Substitutions in a minibinder against 4-hydroxy-3-methylbut-2-enyl diphosphate reductase

The target was this sequence from the Bacteroidaceae enzyme: MSLSVSCVEKNGYYEPGQEEIISLLVDKTWEREYPVDLNGKKFMCHEFWRFSDNGKGSYKTISTYEDGNKEEIVTYFQWSFTTPNFKIIYMDYPKYWEIEKLTETELNICETNEDPITVLDQAKRYRKLTCK

The starting binder was: QKIEVPKPTPEETAEAERILQEAFPGGLKFEDPDEEIELPGGGSIEEILSSLSPVEIIILLIIERRLEEMSQ

In silico complex, binder last:
């Protein structure tokens, strides 16, 4: 229940796959960029996600408007894995991310508002993030 | 322009949702080619907003206000 990255990382009791997930996910900047159209008003959105091994994280967006002006919005959250296989991230944002692919450069997730194990019929957003 | 958004209250979120529903009755369009969205109810504006976290709703409201200022 109280398994968190900060609590468990010190003792080496993780399965090899758990250690790899931690090393791939944390202390990287995961990005996606896409255009948005709100009733004909267009801007570019650039997202930056970071997960720290102390259980803290950040979500930043940079919106670039048609006049060239940019607006940076940042928020902070706490996060943890919800299952022993480290497949699902909970963020007190709130959001759940089920990891579908994680490599040194790719993070593919399915994002939901509720725990995907207990609530099957809900909105799902499949997203791909990259790390350079 | 850097804005830090703290976690909004439920009252702030509900007010933002109401404003956004009035501002975007035709819905919202995101053109991320790497995103697939599954919406059980068919993708109404209400369902789209309910799929966003409270912080995302506030971020969207900030953006809406910025776009309105640019059009004036």
């Amino acid at each position: 229940m109280s398994l968190s990255v900060s609590c468990v990382e010190k003792n080496g009791y993780y399965e090899p796959g758990q250690e790899e997930i931690i090393s791939l996910l944390v202390d990287k900047t995961w990005e996606r960029e896409y255009p948005v159209d709100l009733n004909g008003k267009k801007f570019m959105c650039h997202e930056f996600w970071r997960f720290s091994d102390n259980g803290k994280g950040s979500y930043k967006t940079i919106s670039t408007y048609e006049d060239g002006n940019k607006e940076e919005i940042v928020t902070y959250f706490q996060w943890s894995f919800t299952t022993p296989n480290f497949k699902i991230i909970y963020m007190d944002y709130p959001k759940y991310w089920e990891i579908e692919k994680l490599t040194e450069t790719e993070l593919n997730i399915c994002e939901t508002n509720e725990d995907p194990i207990t609530v099957l019929d809900q909105a799902k957003r499949y997203r791909k993030l990259t790390c350079k | 322009q850097k804005i830090e958004v703290p976690k909004p209250t439920p009252e702030e979120t509900a007010e933002a949702e109401r404003i956004l529903q009035e501002a975007f009755p035709g819905g919202l369009k995101f053109e991320d080619p790497d995103e697939e969205i599954e919406l059980p109810g068919g993708g109404s504006i209400e369902e789209i907003l309910s799929s966003l976290s409270p912080v995302e709703i506030i971020i969207l409201l900030i953006i809406e206000r910025r776009l309105e200022e640019m059009s004036q």

All structures and outcomes were computed predictions of the binding interface, not measurements.

Relative to the starting design, Q1K, K29Q, E56R and I63A made the predicted interaction much weaker. Binder E56 had formed a salt bridge with target K95, and I63 had packed against target F43. Reversing that charge and shrinking that hydrophobic side chain were plausible costs, but the candidate had no reliable pose to check.

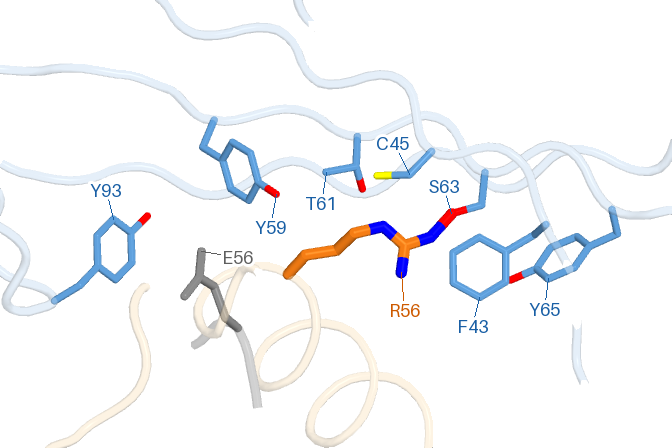
E56R near target Y59, Y65 and Y93, with the old side chain gray, the new one orange and target residues blue. The close-ups each come from a single predicted structure, whose polar contacts are dashed; the text goes by what most predictions agree on, which may be fewer bonds.

The next candidate carried P40E, E56A, I62A and I63E. Its predicted affinity fell far below the starting design's, and its placement was uncertain. It gave up the salt bridge to target K95 and both isoleucines that had rested on target I73 and F43, perhaps stripping too much hydrophobic surface from the binder's third helix.

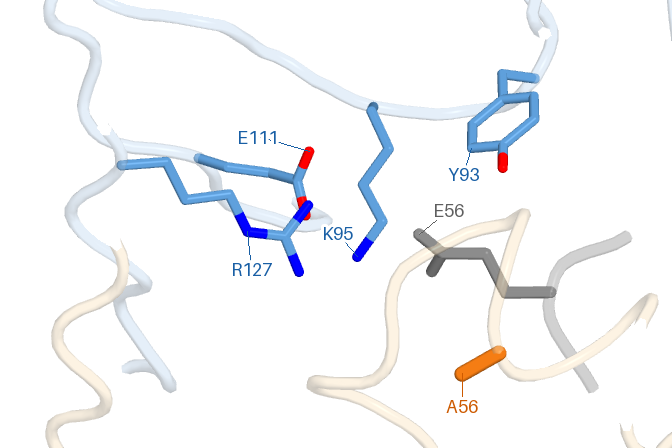
E56A with target Y93, K95, E111 and R127, the candidate laid onto the earlier pose.

K7E, D34I and E36A versus the starting design: much weaker in the prediction, with no dependable pose. Binder D34 and E36 had lain against target K128 and Y126. K7 had paired with target D92, so a glutamate there may have turned attraction into repulsion.

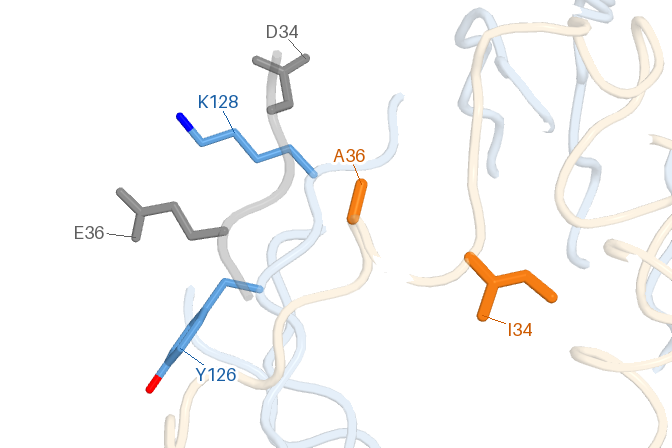
E36A and D34I with target Y126 and K128, the candidate laid onto the earlier pose.

With Q1D, E38D and I62W built in, the binder was predicted to be a looser partner. W62 added a hydrogen bond to target E71, but D1 lost the backbone bond to target E72, and the shorter D38 no longer reached target Y126. The losses apparently outweighed the gain.

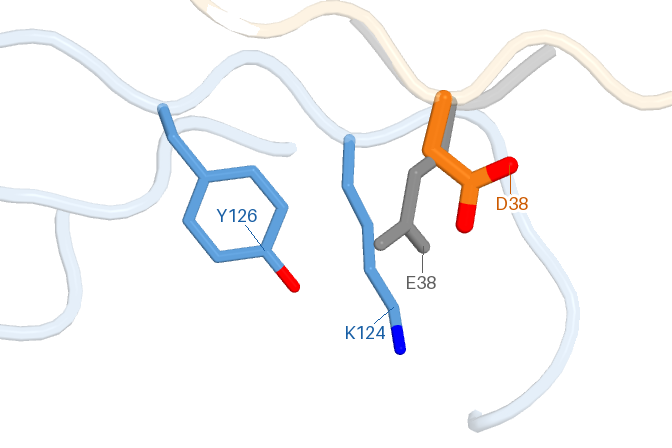
E38D beside target K124 and Y126.

Relative to the working design, still the starting sequence, I59L made the predicted interaction weaker. Both side chains packed against target Y59 and I73, so the contacts did not explain the drop. Isoleucine branches closer to the backbone and may have fitted this spot better.

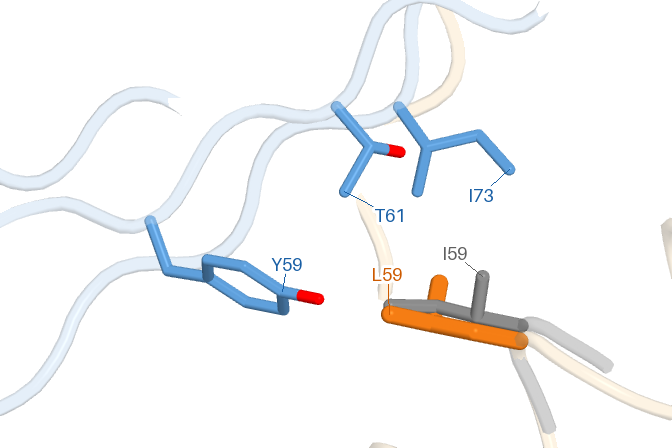
I59L among target Y59, T61 and I73.

E35Q, E38Y and P54Y were tried together, and predicted affinity went down. Neutral Q35 lost the salt bridges to target R32, R125 and R127, a likely cost beside so much positive charge. Y38 traded target Y126 for D121 and Q122, while Y54 only grazed target P94, where the proline had packed.

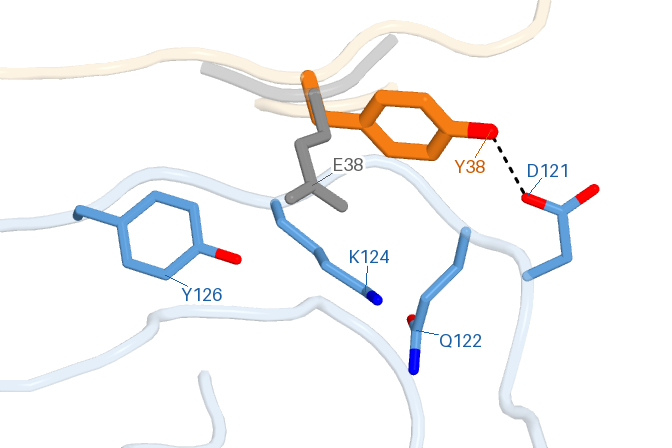
E38Y with target D121, Q122, K124 and Y126.

P25M, L52V, R66P and E68A versus the working design: much weaker, as modelled, with no trustworthy pose. Binder P25 and L52 had made little contact, whereas R66 had lain on target Y65 and E68 had paired with target K41. Proline at 66 may also have disrupted the helix.

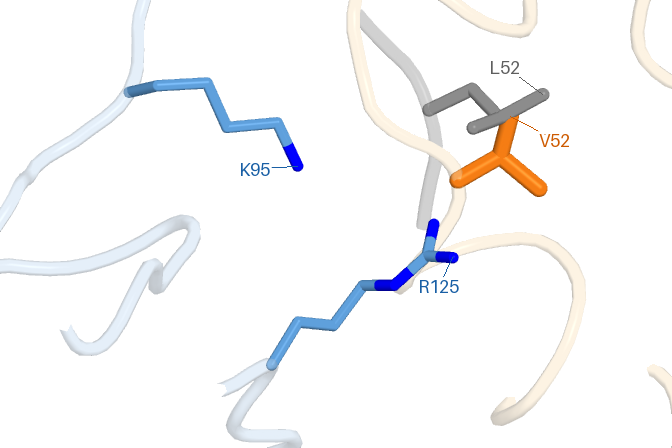
L52V near target K95 and R125.

With E36K alone, the binder became a tighter predicted partner, and this candidate became the working design. Lysine kept the glutamate's backbone bond and packing with target Y126, so local contacts did not explain the gain. Elsewhere, binder G26 and G27 gained backbone bonds to target N39, and F30 settled against target Y34.

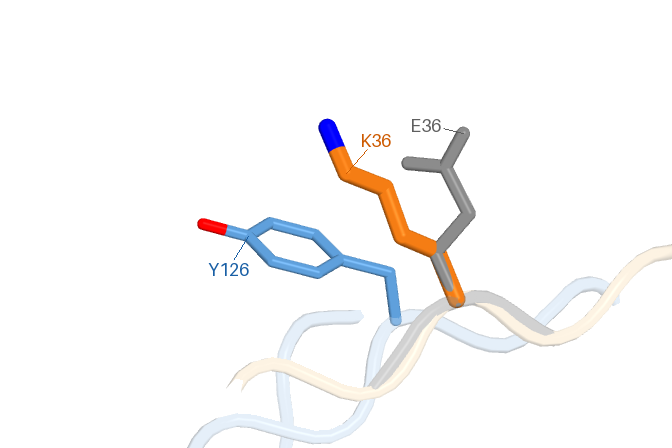
E36K beside target Y126.

Relative to this working design, K2R, F24L and I37M made the predicted interaction stronger, and all three were carried forward. R2 added a salt bridge to its packing on target E72. L24 touched target N39 as well as L38, and M37 stayed against target R125. The new charge pair may have helped, though it was not tested alone.

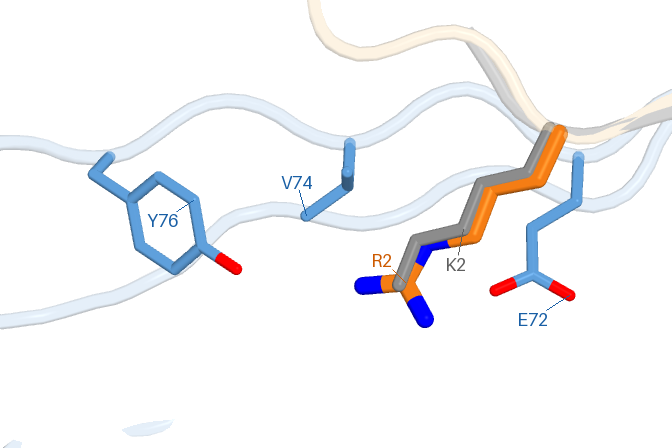
K2R with target E72, V74 and Y76.

Next came E4F, K29Y, L67W and M70Y, which lowered predicted affinity sharply. F4 and Y29 preserved the old contacts, but neither W67 nor Y70 held on to the target. Binder L67 had nestled among target L38, K41, F43 and Y65, a site where tryptophan was probably too bulky.

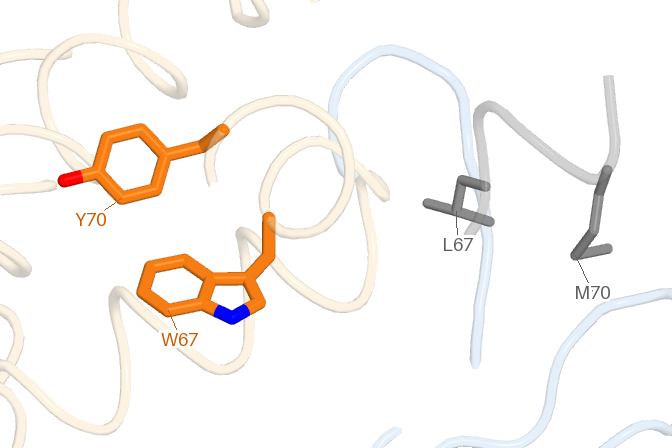
L67W and M70Y, the old binder laid onto the new pose, with no target residue near enough to draw.

R2F, K7M and L67Y versus the working design: predicted weaker. F2 and M7 gave up salt bridges to target E72 and D92, and M7 only brushed target Y93 and P94. Y67 formed hydrogen bonds to target K42 and E66 but lost the leucine's packing on target L38, F43 and Y65.

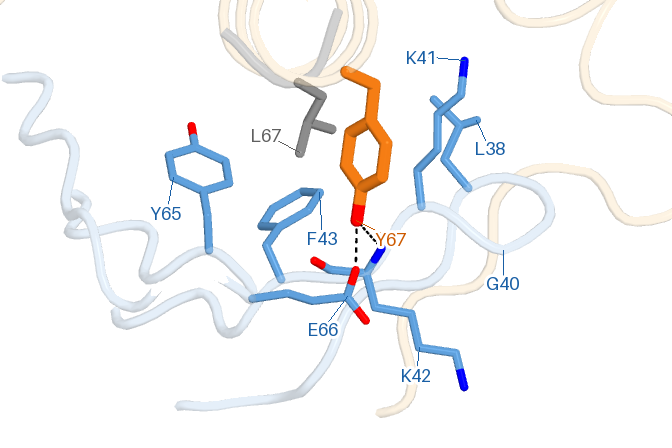
L67Y among target L38, K41, K42, F43, Y65 and E66.

With E38P introduced, the binder was expected to be a far looser partner. E38, in the binder's third strand, had made a backbone bond with target K124 and packed on target Y126, whereas P38 held no stable contact. Proline lacks an amide hydrogen and probably broke the strand pairing.

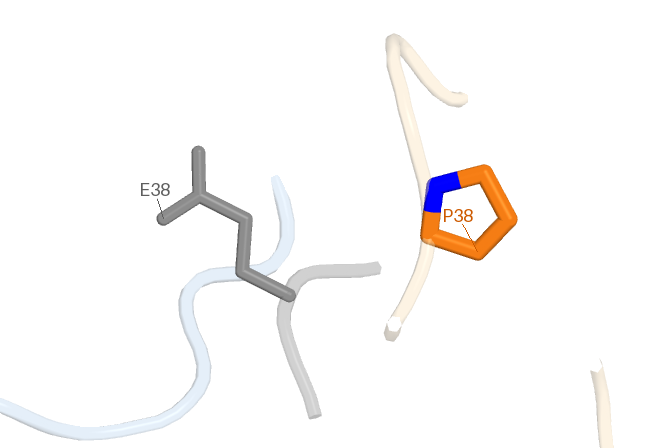
E38P, the old binder laid onto the new pose, with no target residue near enough to draw.

Relative to the working design, K7H, L24Q and K36W made the predicted interaction weaker. H7 exchanged the salt bridge with target D92 for a hydrogen bond to the backbone of target Y76. Q24 added a bond to target N39, and W36 kept its hold on target Y126. With most contacts preserved, the cause was unclear.

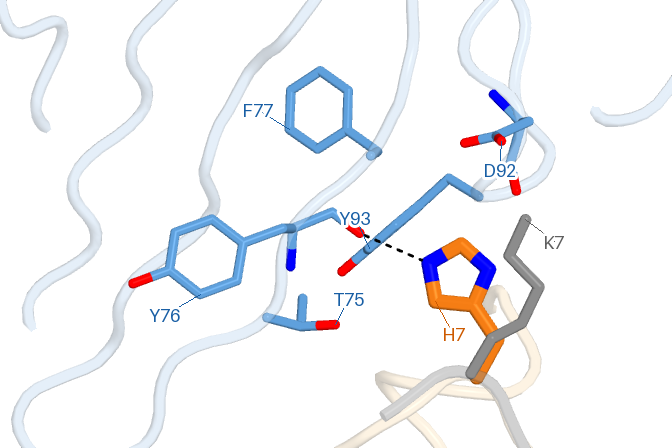
K7H with target T75, Y76, F77, D92 and Y93.

Another candidate combined I3R, E31Y, D32Y and M70Y. Its predicted affinity was far lower, although R3 paired with target E71 and all three tyrosines found contacts. Binder positions 31 and 32 lost their salt bridges to target K42 and R32, suggesting that aromatic packing was a poor replacement for acids here.

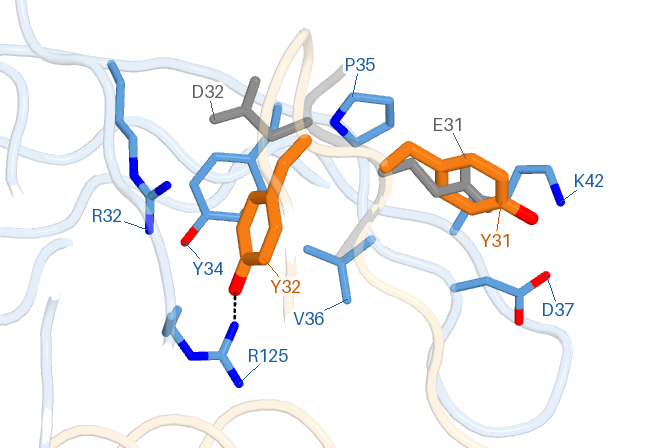
E31Y and D32Y with target R32, Y34, P35, D37, K42 and R125.

E38V versus the working design: about equivalent in the prediction, and not adopted. Valine kept the backbone bond with target K124 and the packing on target Y126. The acid therefore seemed dispensable, provided those contacts survived, and aspartate, tyrosine and proline had each lost at least one.

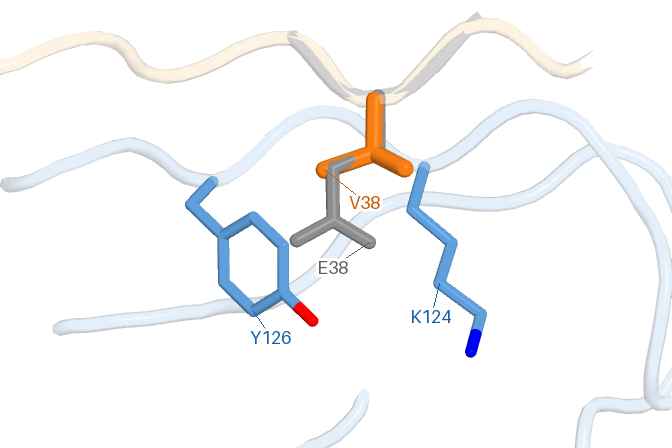
E38V beside target K124 and Y126.

With V5T, E35R, L39H and E68S, the binder was modelled as a much looser partner. Polar T5 hydrogen-bonded to target V74 and T75 but stopped packing on target I73. H39 slipped off target A123, and S68, like the glutamate, made little contact. R35 replaced salt bridges to the target's arginines with a like charge near R127, probably a substantial cost.

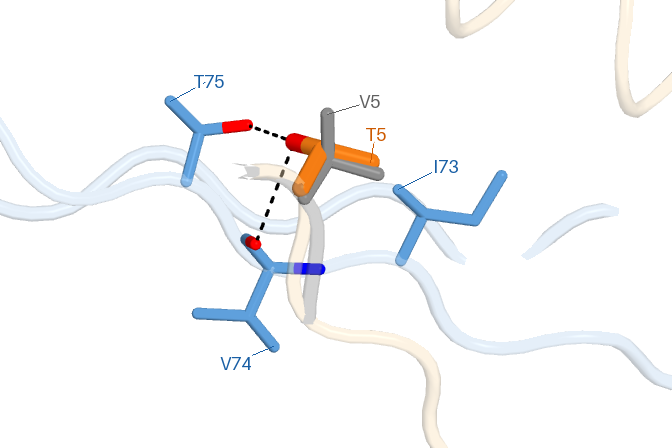
V5T with target I73, V74 and T75.

Relative to the working design, V5I, K7I, P40K and S51A made the predicted interaction stronger, and all four were kept. I5 and A51 retained the old contacts, while K40 bonded to the backbone of target D121. I7 gave up the salt bridge to target D92 but packed against it and the rings of target F77 and Y93. Hydrophobic packing may have compensated, though no single substitution could be credited.

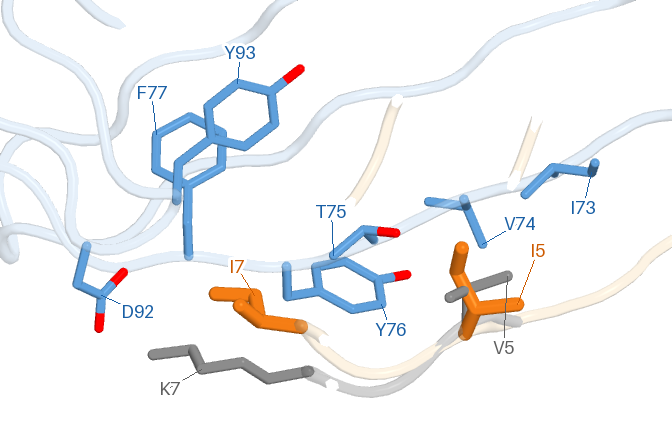
K7I and V5I with target I73, T75, F77, D92 and Y93.

K29R, F30Q and L67Y were then applied to that working design, and predicted affinity dropped. R29 gained a salt bridge with target D37, and Q30 a hydrogen bond to target R125. However, position 30 lost its aromatic ring beside target Y34 and V36, and Y67 again lost the packing on target L38. The added polar contacts apparently did not make up for this.

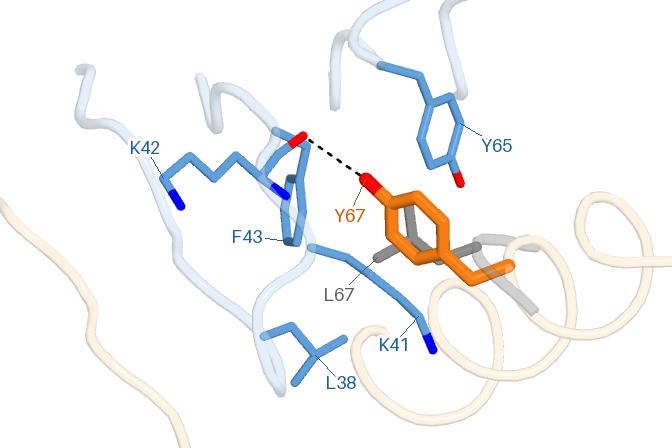
L67Y among target L38, K41, K42, F43 and Y65.

The best design carried K2R, V5I, K7I, F24L, E36K, I37M, P40K and S51A. It had a confidently modelled interface and was predicted to bind far better than the start: QRIEIPIPTPEETAEAERILQEALPGGLKFEDPDEKMELKGGGSIEEILSALSPVEIIILLIIERRLEEMSQ

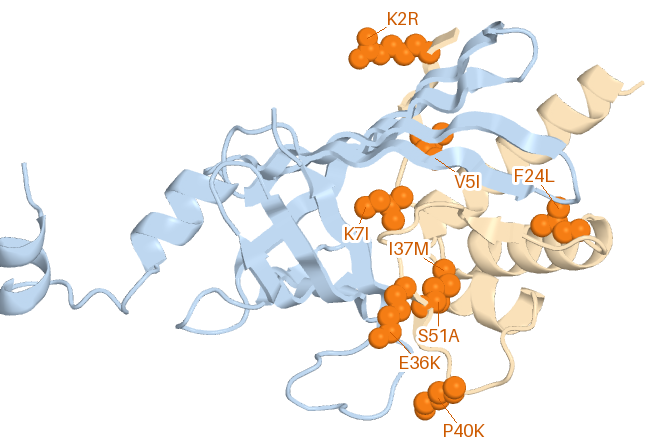
The final complex, with the target pale blue, the binder pale orange and side chains differing from the start as orange spheres.

Overall, the predictions favored a binder whose strands paired backbone to backbone with the target: binder positions 1 to 5 along target E72 to T75, 29 and 31 along target D37 and P35, and 36 and 38 along target Y126 and K124. Position 38 accepted glutamate or valine but not proline, and lysine beat glutamate at 36.

They also favored hydrophobic side chains of moderate size: isoleucine at binder 5 and 59 against target I73, at 7 against target F77 and Y93, and at 63 against target F43, with leucine at 67 among target L38, K41 and Y65. Acids at binder 31, 32 and 35 suited the target's K42, R32 and R125, and arginine at 2 suited target E72. Apart from position 59, these preferences rested on grouped substitutions and were less certain.

The predictions argued against large aromatics at binder 67, removing the acids that faced the target's arginines, and trading away the third helix's isoleucines. Extra hydrogen bonds often failed to rescue a candidate that had lost packing or charge pairing.